# A nanobody against a Budviciaceae carrier domain

The target is a carrier domain-containing protein from Budviciaceae, possibly just one domain of it: MDYLQQSKTILSGCLSVPVDRIEADSTLEGLKPGLDSVTFASIMMEVERRVKKEVPAAEWLDLETAADLARILERHGRE

The starting binder is a nanobody of 113 residues: QVQLVESGGGLVQPGRSLRLSCAASGYRGDLYMAAWYRQAPGKQRELVASIVVADRIDYADSVKGRFTISRDNGKNTVYLQMNSLKPEDTAVYYCNVNGRDYWGQGTQVTVSS

Modelled complex:
Amino acid sequence: MDYLQQSKTILSGCLSVPVDRIEADSTLEGLKPGLDSVTFASIMMEVERRVKKEVPAAEWLDLETAADLARILERHGRE
Amino acid sequence: QVQLVESGGGLVQPGRSLRLSCAASGYRGDLYMAAWYRQAPGKQRELVASIVVADRIDYADSVKGRFTISRDNGKNTVYLQMNSLKPEDTAVYYCNVNGRDYWGQGTQVTVSS
Repeated sequence: MDYLQQSKTILSGCLSVPVDRIEADSTLEGLKPGLDSVTFASIMMEVERRVKKEVPAAEWLDLETAADLARILERHGRE
Repeated sequence: QVQLVESGGGLVQPGRSLRLSCAASGYRGDLYMAAWYRQAPGKQRELVASIVVADRIDYADSVKGRFTISRDNGKNTVYLQMNSLKPEDTAVYYCNVNGRDYWGQGTQVTVSS
């Protein structure tokens, strides 16, 4: 599974959005208006479960799109 | 419609403390991540501290042990407690929330004898 597909799978589950409606440039806020802390934490947990480590806070700051999430997965999944 | 207002800066002597506040308005949802940046004259903006939900906090090496980022649960407010201030901390401080490309005017911190 490529990292973009993993990102879409995570977002589909955490945001309750059909995976076929998620594109690389889809924003988290656009997919789920009013995104809250609980939902954002669930995305973080699912990423960290897959890469088996904590991702530093600074890396989450640039997360806006499905492609951004894929980049986090790729960066930490290569180890 | 998102607005960020930084406050709490000032002129202080080395070794003193300041507490910065960042008020965010116009957001739907809540603040799930926030950061403080600073920019000194002639330098590029640098990340100082960041906080994301689930207790994820990072600091720049130059401020570790002296600065503390926090947020008020249930409010759209972020804080930076700055202790043991040094002249090198002199800069305009900016907050950023939820990774959005919105910036306020910043708040000036000047540490000088």

The site on the target has a hydrophobic middle formed by helix residues F40, M44, A57, W60 and L61. Around it lie the stretch from G34 to S37 and the acidic residues E29, E48, E54, D62 and E64. Both chains are numbered sequentially, without an antibody numbering scheme, and every substitution is in the binder.

All structures here come from modelling, and all effects on binding are predictions computed from them.

## The target's L61 and the acidic rim

What does S50→G, in CDR2, do to the starting design?

Result: The mutant ranks higher and becomes the running best. Serine rests against the target's L61, whereas glycine only grazes it, and the binder's V52 now reaches that leucine. Removing the side chain may let the hydrophobic surfaces settle closer together.

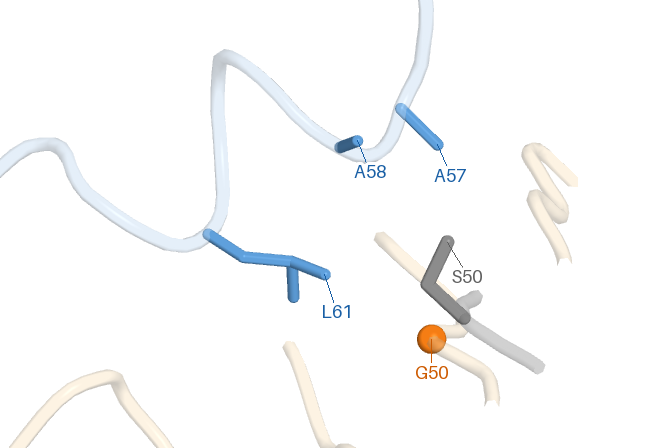
S50→G near target residues A57, A58 and L61, with the old side chain gray, the new one orange and the target's residues blue. In every panel, a dashed line is a polar contact in that particular model; some don't hold up in repeat predictions, and the text doesn't count them.

How does Y27→R, early in CDR1, compare with the running best?

Result: It ranks about level and is not kept. Tyrosine only brushes the target's E29, and arginine does little more, skimming E29 and L35. The new positive charge forms no salt bridge, so it probably has little to contribute.

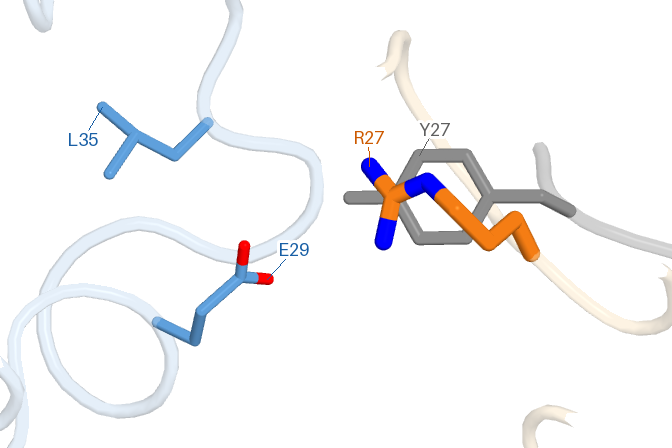
Y27→R with target residues E29 and L35.

What follows from R100→P in CDR3?

Result: No real change in binding is expected, and arginine stays. Its salt bridge to the target's E29 gives way to a proline contact with the target's E64, while the binder's D101 comes near that like-charged glutamate. The salt bridge appears dispensable.

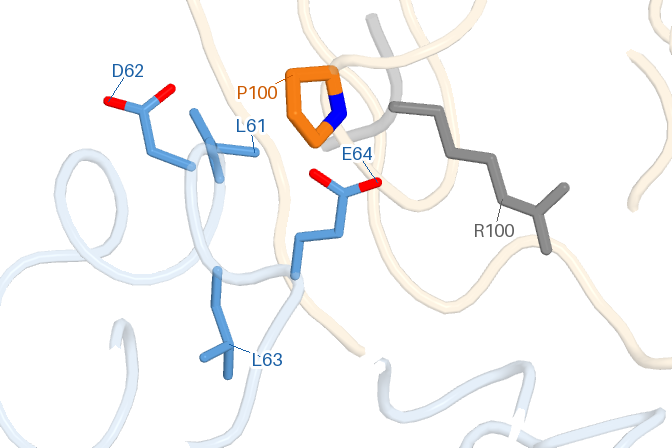
R100→P with target residues L61 to E64, the old binder laid onto the new pose.

## CDR1 around the target's F40

How do Y27→F and Y32→R in CDR1 fare together with I57→G in CDR2?

Result: This mutant ranks lower and is dropped. The binder's Y32 lies against the target's L35, S37 and F40 and hydrogen-bonds to E29, but arginine retains only S37 and F40. The binder's M33 and V52 also lose hydrophobic contacts. Positions 27 and 57 hardly meet the target, so position 32 is the likeliest cause, though it is not isolated.

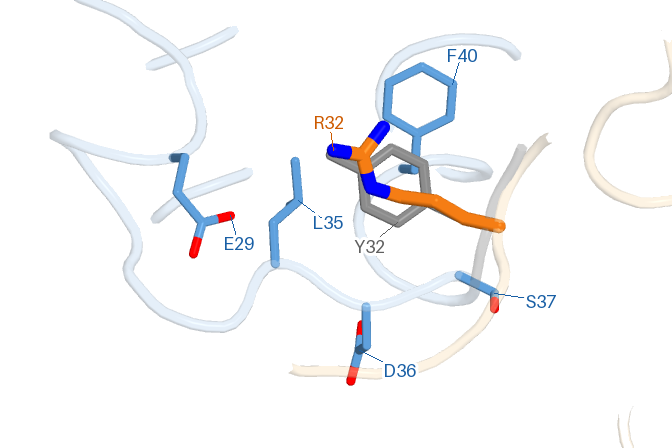
Y32→R with target residues E29, L35, S37 and F40.

What about Y32→Q alone?

Result: A weaker binder is predicted, so tyrosine remains. Glutamine hydrogen-bonds to the backbone of the target's L35 and touches D36 and S37, but gives up F40 and E29. A flexible amide seems a poor replacement for a broad ring against phenylalanine.

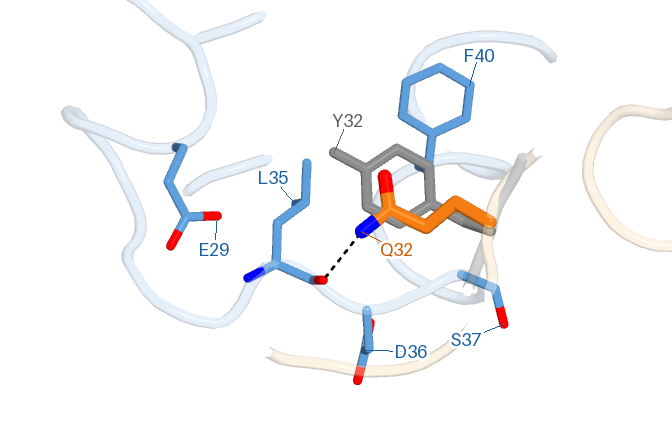
Y32→Q with target residues E29, L35, D36, S37 and F40.

What happens with M33→R, the next position in CDR1?

Result: The mutant is expected to be a stronger binder and takes over as the running best. Methionine contacts the target's F40, W60 and L61. Arginine still lies along F40 and L61, and adds hydrogen bonds to the backbone of W60, L61 and L63 and a salt bridge to E64. The binder's R100 loses its bridge to the target's E29. Arginine probably suits this spot because its stem covers nonpolar surface while its tip donates to backbone carbonyls at the end of a helix.

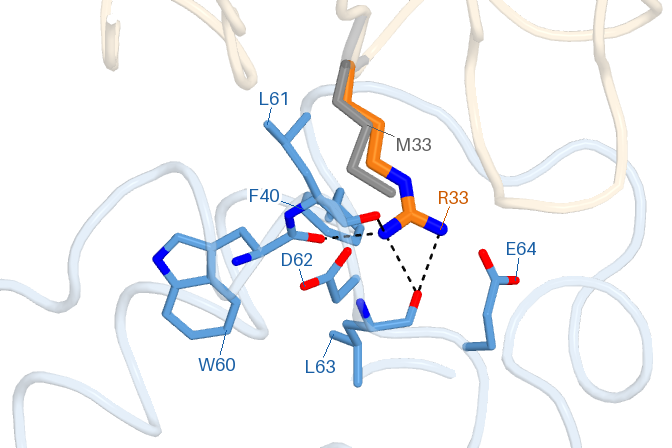
M33→R with target residues F40, W60, L61, L63 and E64.

## The target's loop from E29 to D36

What is the combined effect of G29→S and A34→S in CDR1 and I57→T in CDR2?

Result: The mutant ranks higher, and all three substitutions enter the running best. Where glycine only skims the loop, the binder's S29 hydrogen-bonds to the backbone of the target's L35 and meets D36. Binder positions 34 and 57 remain marginal. Elsewhere, the binder's R56 gains a hydrogen bond to the target's V55 backbone, while its V52 loses the target's F40. The added hydrogen bonds may help, but no single substitution can be credited.

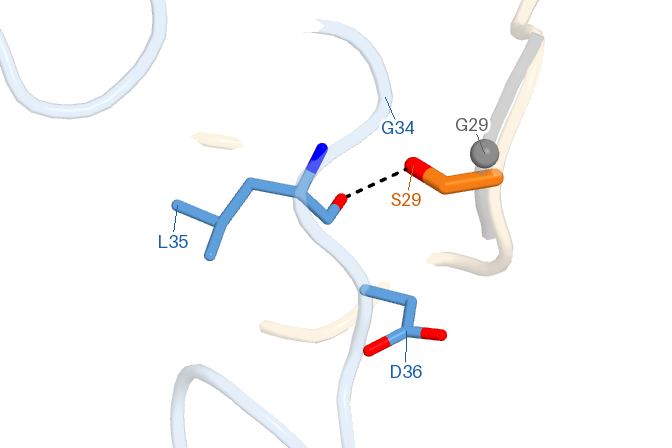
G29→S with target residues G34, L35 and D36.

Where does pairing L31→M in CDR1 with G99→T in CDR3 leave the design?

Result: Stronger binding is predicted, making this the running best. Neither residue at position 31 holds a lasting contact. Threonine reaches the target's E29, which glycine does not, and the binder's R100 forms salt bridges with the target's D62 and E64. A less flexible CDR3 could account for this, although L31→M may also contribute.

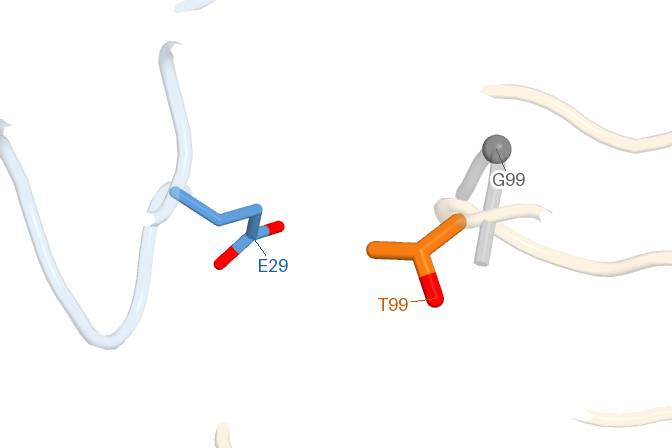
G99→T with target residue E29.

How does the design respond to R28→M and D30→Y in CDR1, plus the reversal T99→G?

Result: It ranks lower, and the running best stands. The binder's R28 touches the target's G34, and its D30 hydrogen-bonds to both the side chain and backbone of the target's S37. Neither replacement stays in contact. The binder's S29 also loses its backbone hydrogen bond, and position 99 leaves the target's E29. CDR1 seems to loosen its hold on the loop, though the causes cannot be separated.

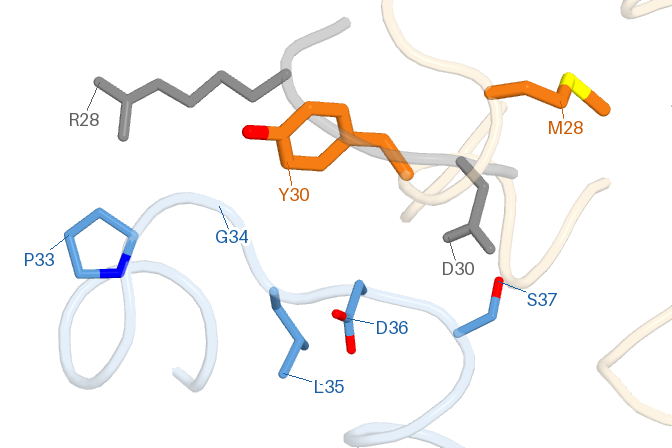
D30→Y and R28→M with target residues P33 to S37.

## Across the helical face

What comes of Y32→F in CDR1 together with R100→F in CDR3?

Result: The ranking is essentially unchanged, and neither is adopted. F32 keeps the ring's contacts with the target's L35, D36, S37 and F40, without the hydrogen bond to E29. F100 still lies against the target's D62 and E64, without salt bridges. These polar interactions appear to add little.

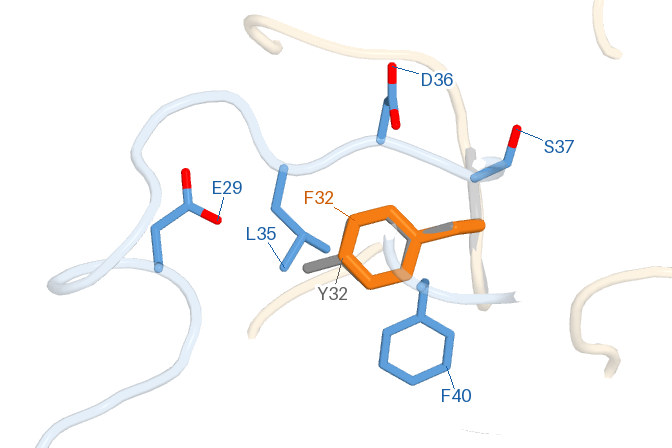
Y32→F with target residues E29, L35, D36, S37 and F40.

How does Y32→S perform alongside G50→V in CDR2?

Result: The mutant is expected to be a weaker binder and is set aside. Serine retains the target's S37 and F40 but loses E29, L35 and D36. Valine meets the target's A57, A58 and L61, yet the binder's V52 loses L61 and its D58 loses packing against A58. Both the missing ring and crowding at position 50 are plausible costs.

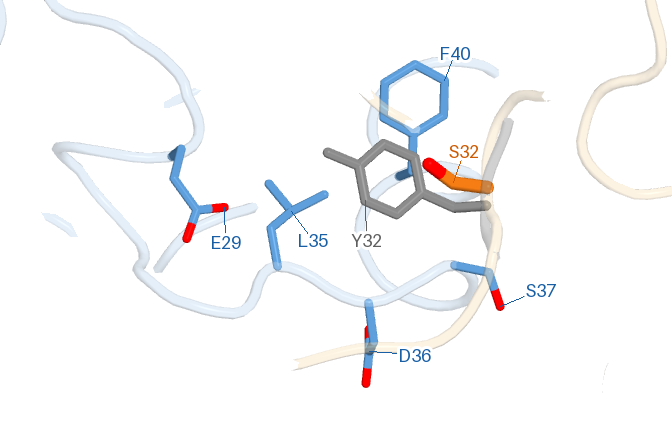
Y32→S with target residues E29, L35, D36, S37 and F40.

What do R33→Y in CDR1 and T57→R in CDR2 produce?

Result: The mutant ranks far lower and is discarded. Tyrosine covers the target's F40, W60 and L61 and still bonds to the L61 backbone, but the hydrogen bonds to W60 and L63 disappear. The binder's Y32 also slips off the target's D36 and S37. Since binder position 57 remains peripheral, the loss of arginine's branched donor group at 33 is the more likely explanation.

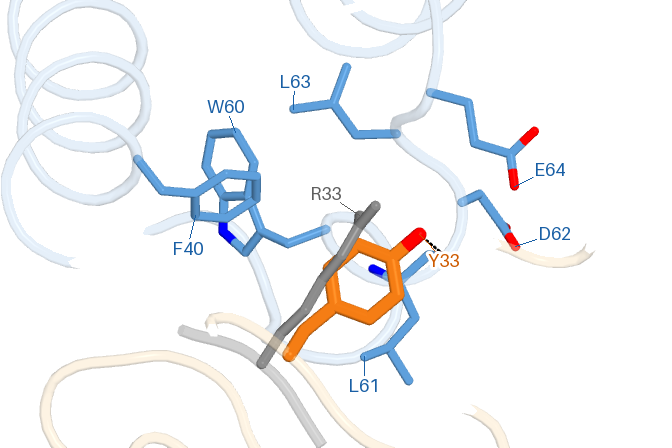
R33→Y with target residues F40, W60, L61 and L63.

What does D30→R do by itself?

Result: Predicted binding weakens, so aspartate stays. Arginine loses the hydrogen bonds to the target's S37 and finds no stable partner, even with the acidic D36 nearby. A short carboxylate can accept bonds from serine's hydroxyl and backbone NH, which probably explains why a long donor cannot stand in.

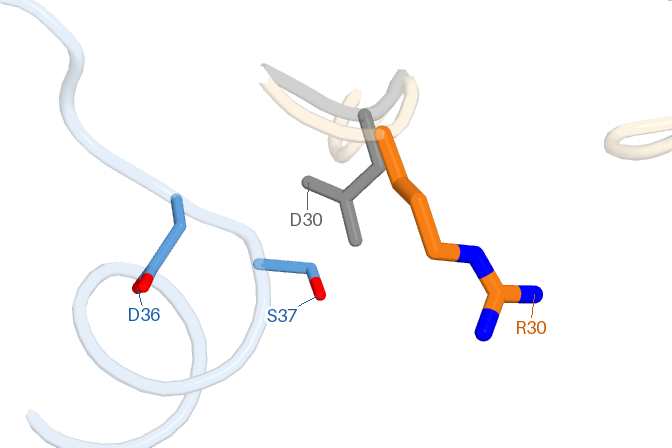
D30→R with target residues D36 and S37.

How do Y32→N and S34→M in CDR1 combine with R56→Y in CDR2?

Result: A much weaker binder is expected, and none is carried forward. The binder's R56 lies along the target's M44, forms salt bridges with E48 and E54, and bonds to the V55 backbone. Tyrosine keeps M44 and hydrogen-bonds to E54, but loses the rest. N32 trades much of the ring's packing for backbone hydrogen bonds, while M34 stays marginal. Losing the charge at 56 and the ring at 32 may both matter.

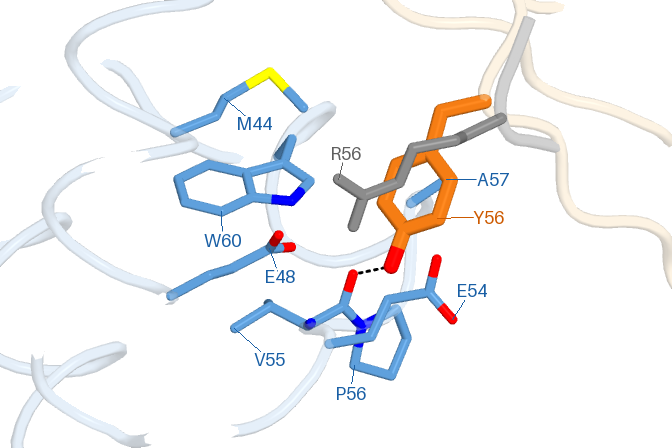
R56→Y with target residues M44, E48, E54 and V55.

## CDR1 beside the target's G34 to S37

What is the effect of R28→P and S29→G in CDR1, with D101→R in CDR3?

Result: The mutant ranks about the same and is not retained. Proline preserves the contact with the target's G34, and position 101 stays clear of the target. Glycine gives up the hydrogen bond to the target's L35 backbone, suggesting that this bond is not essential, although other contacts shift and might compensate.

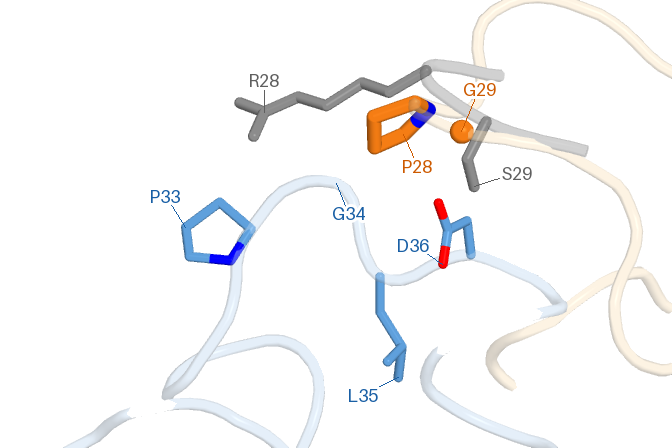
S29→G and R28→P with target residues P33 to D36.

What about S29→N with A35→G, both in CDR1?

Result: Predicted binding is similar, so the running best holds. Asparagine rests against the target's G34 and L35 without serine's hydrogen bond. Glycine weakens the contact with the target's L61, and the binder's R100 loses the target's E64. These interactions again look secondary.

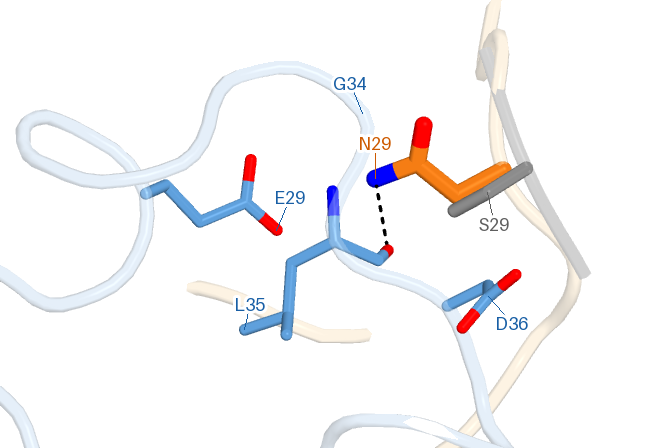
S29→N with target residues G34, L35 and D36.

How does a mutant with S29→T, R56→G and R100→N, one in each CDR, compare?

Result: It falls far lower in rank and is rejected. Threonine keeps the bond to the target's L35 backbone, and N100 replaces salt bridges with a hydrogen bond to the target's E64. Glycine loses everything R56 does at the target's M44, E48, E54 and V55, and the binder's D58 loses its bond to the target's A58 backbone. Positions 29 and 100 tolerate other changes, which points to R56→G as the probable main cost.

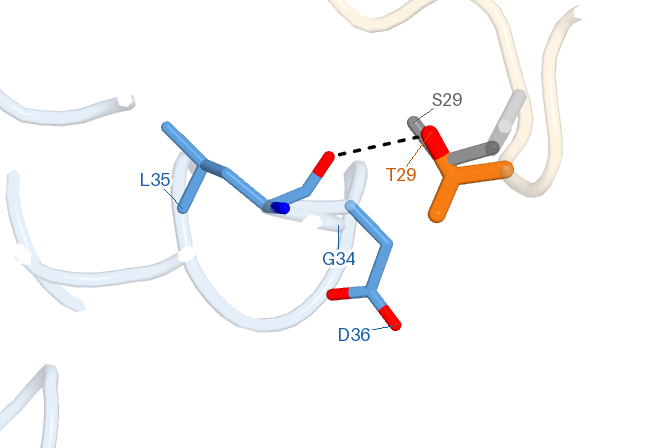
S29→T with target residues G34, L35 and D36.

What does Y32→F do alone?

Result: It ranks level with the running best, which keeps tyrosine. The ring still covers the target's L35, D36, S37 and F40, and only its hydrogen bond to E29 goes, along with some CDR3 packing. Compared with Y32→Q, this suggests that the ring matters more than the hydroxyl.

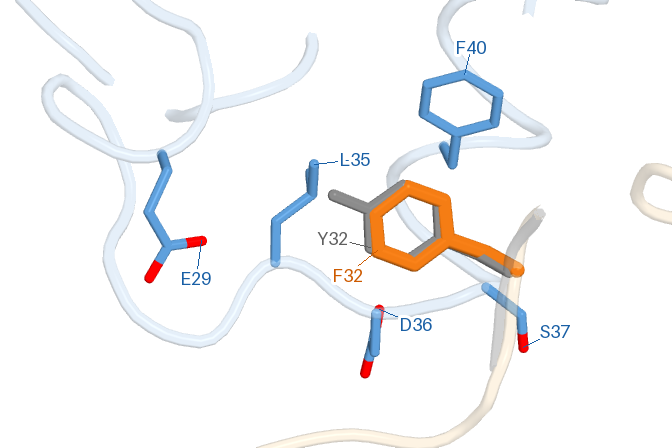
Y32→F with target residues E29, L35, D36, S37 and F40.

What if D30→P accompanies Y32→F?

Result: The pair is expected to give a weaker binder and is not kept. Proline has no acceptor on its side chain and loses the target's S37, while F32 no longer reaches the target's D36. Because Y32→F alone is neutral, the decline most likely comes from replacing D30.

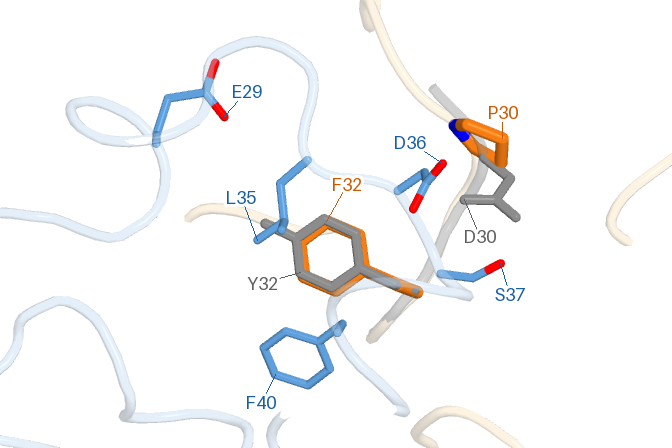
Y32→F and D30→P with target residues E29, L35, D36, S37 and F40.

## The complete interface

The best design overall carries G29→S, L31→M, M33→R, A34→S, S50→G, I57→T and G99→T. It ranks far higher than the start, and its interface is predicted with confidence.

Its sequence is: QVQLVESGGGLVQPGRSLRLSCAASGYRSDMYRSAWYRQAPGKQRELVAGIVVADRTDYADSVKGRFTISRDNGKNTVYLQMNSLKPEDTAVYYCNVNTRDYWGQGTQVTVSS

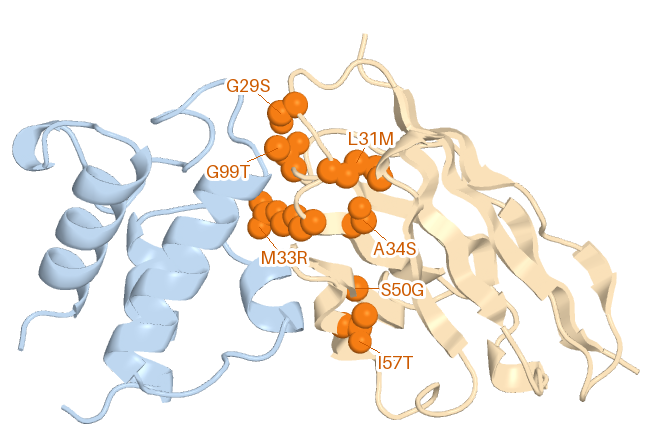
The final complex, with the target pale blue, the binder pale orange and side chains that differ from the start shown as orange spheres.

The predictions favor a CDR1 with a short hydrogen-bond acceptor, aspartate, at 30 facing the target's S37, and an aromatic ring at 32 against its L35 and F40. They favor arginine at 33, spanning the target's F40 and L61 to reach the backbone of W60, L61 and L63.

In CDR2 they favor glycine at 50, leaving room for V52 to meet the target's L61. Arginine at 56 appears to suit the target's E48 and E54, though it is only ever replaced alongside other substitutions. The binder's V52, V53 and D58 contact the helices, but alternatives are untested. Binder positions 27, 28, 29 and 100 look more forgiving.

The changes to avoid, by these predictions, are replacing D30 with arginine, proline or a bulky ring, putting a nonaromatic residue at 32, removing arginine from 33 or 56, and probably adding bulk at 50. Although the target is acidic, extra positive charge seems useful only where the side chain fits and reaches a partner.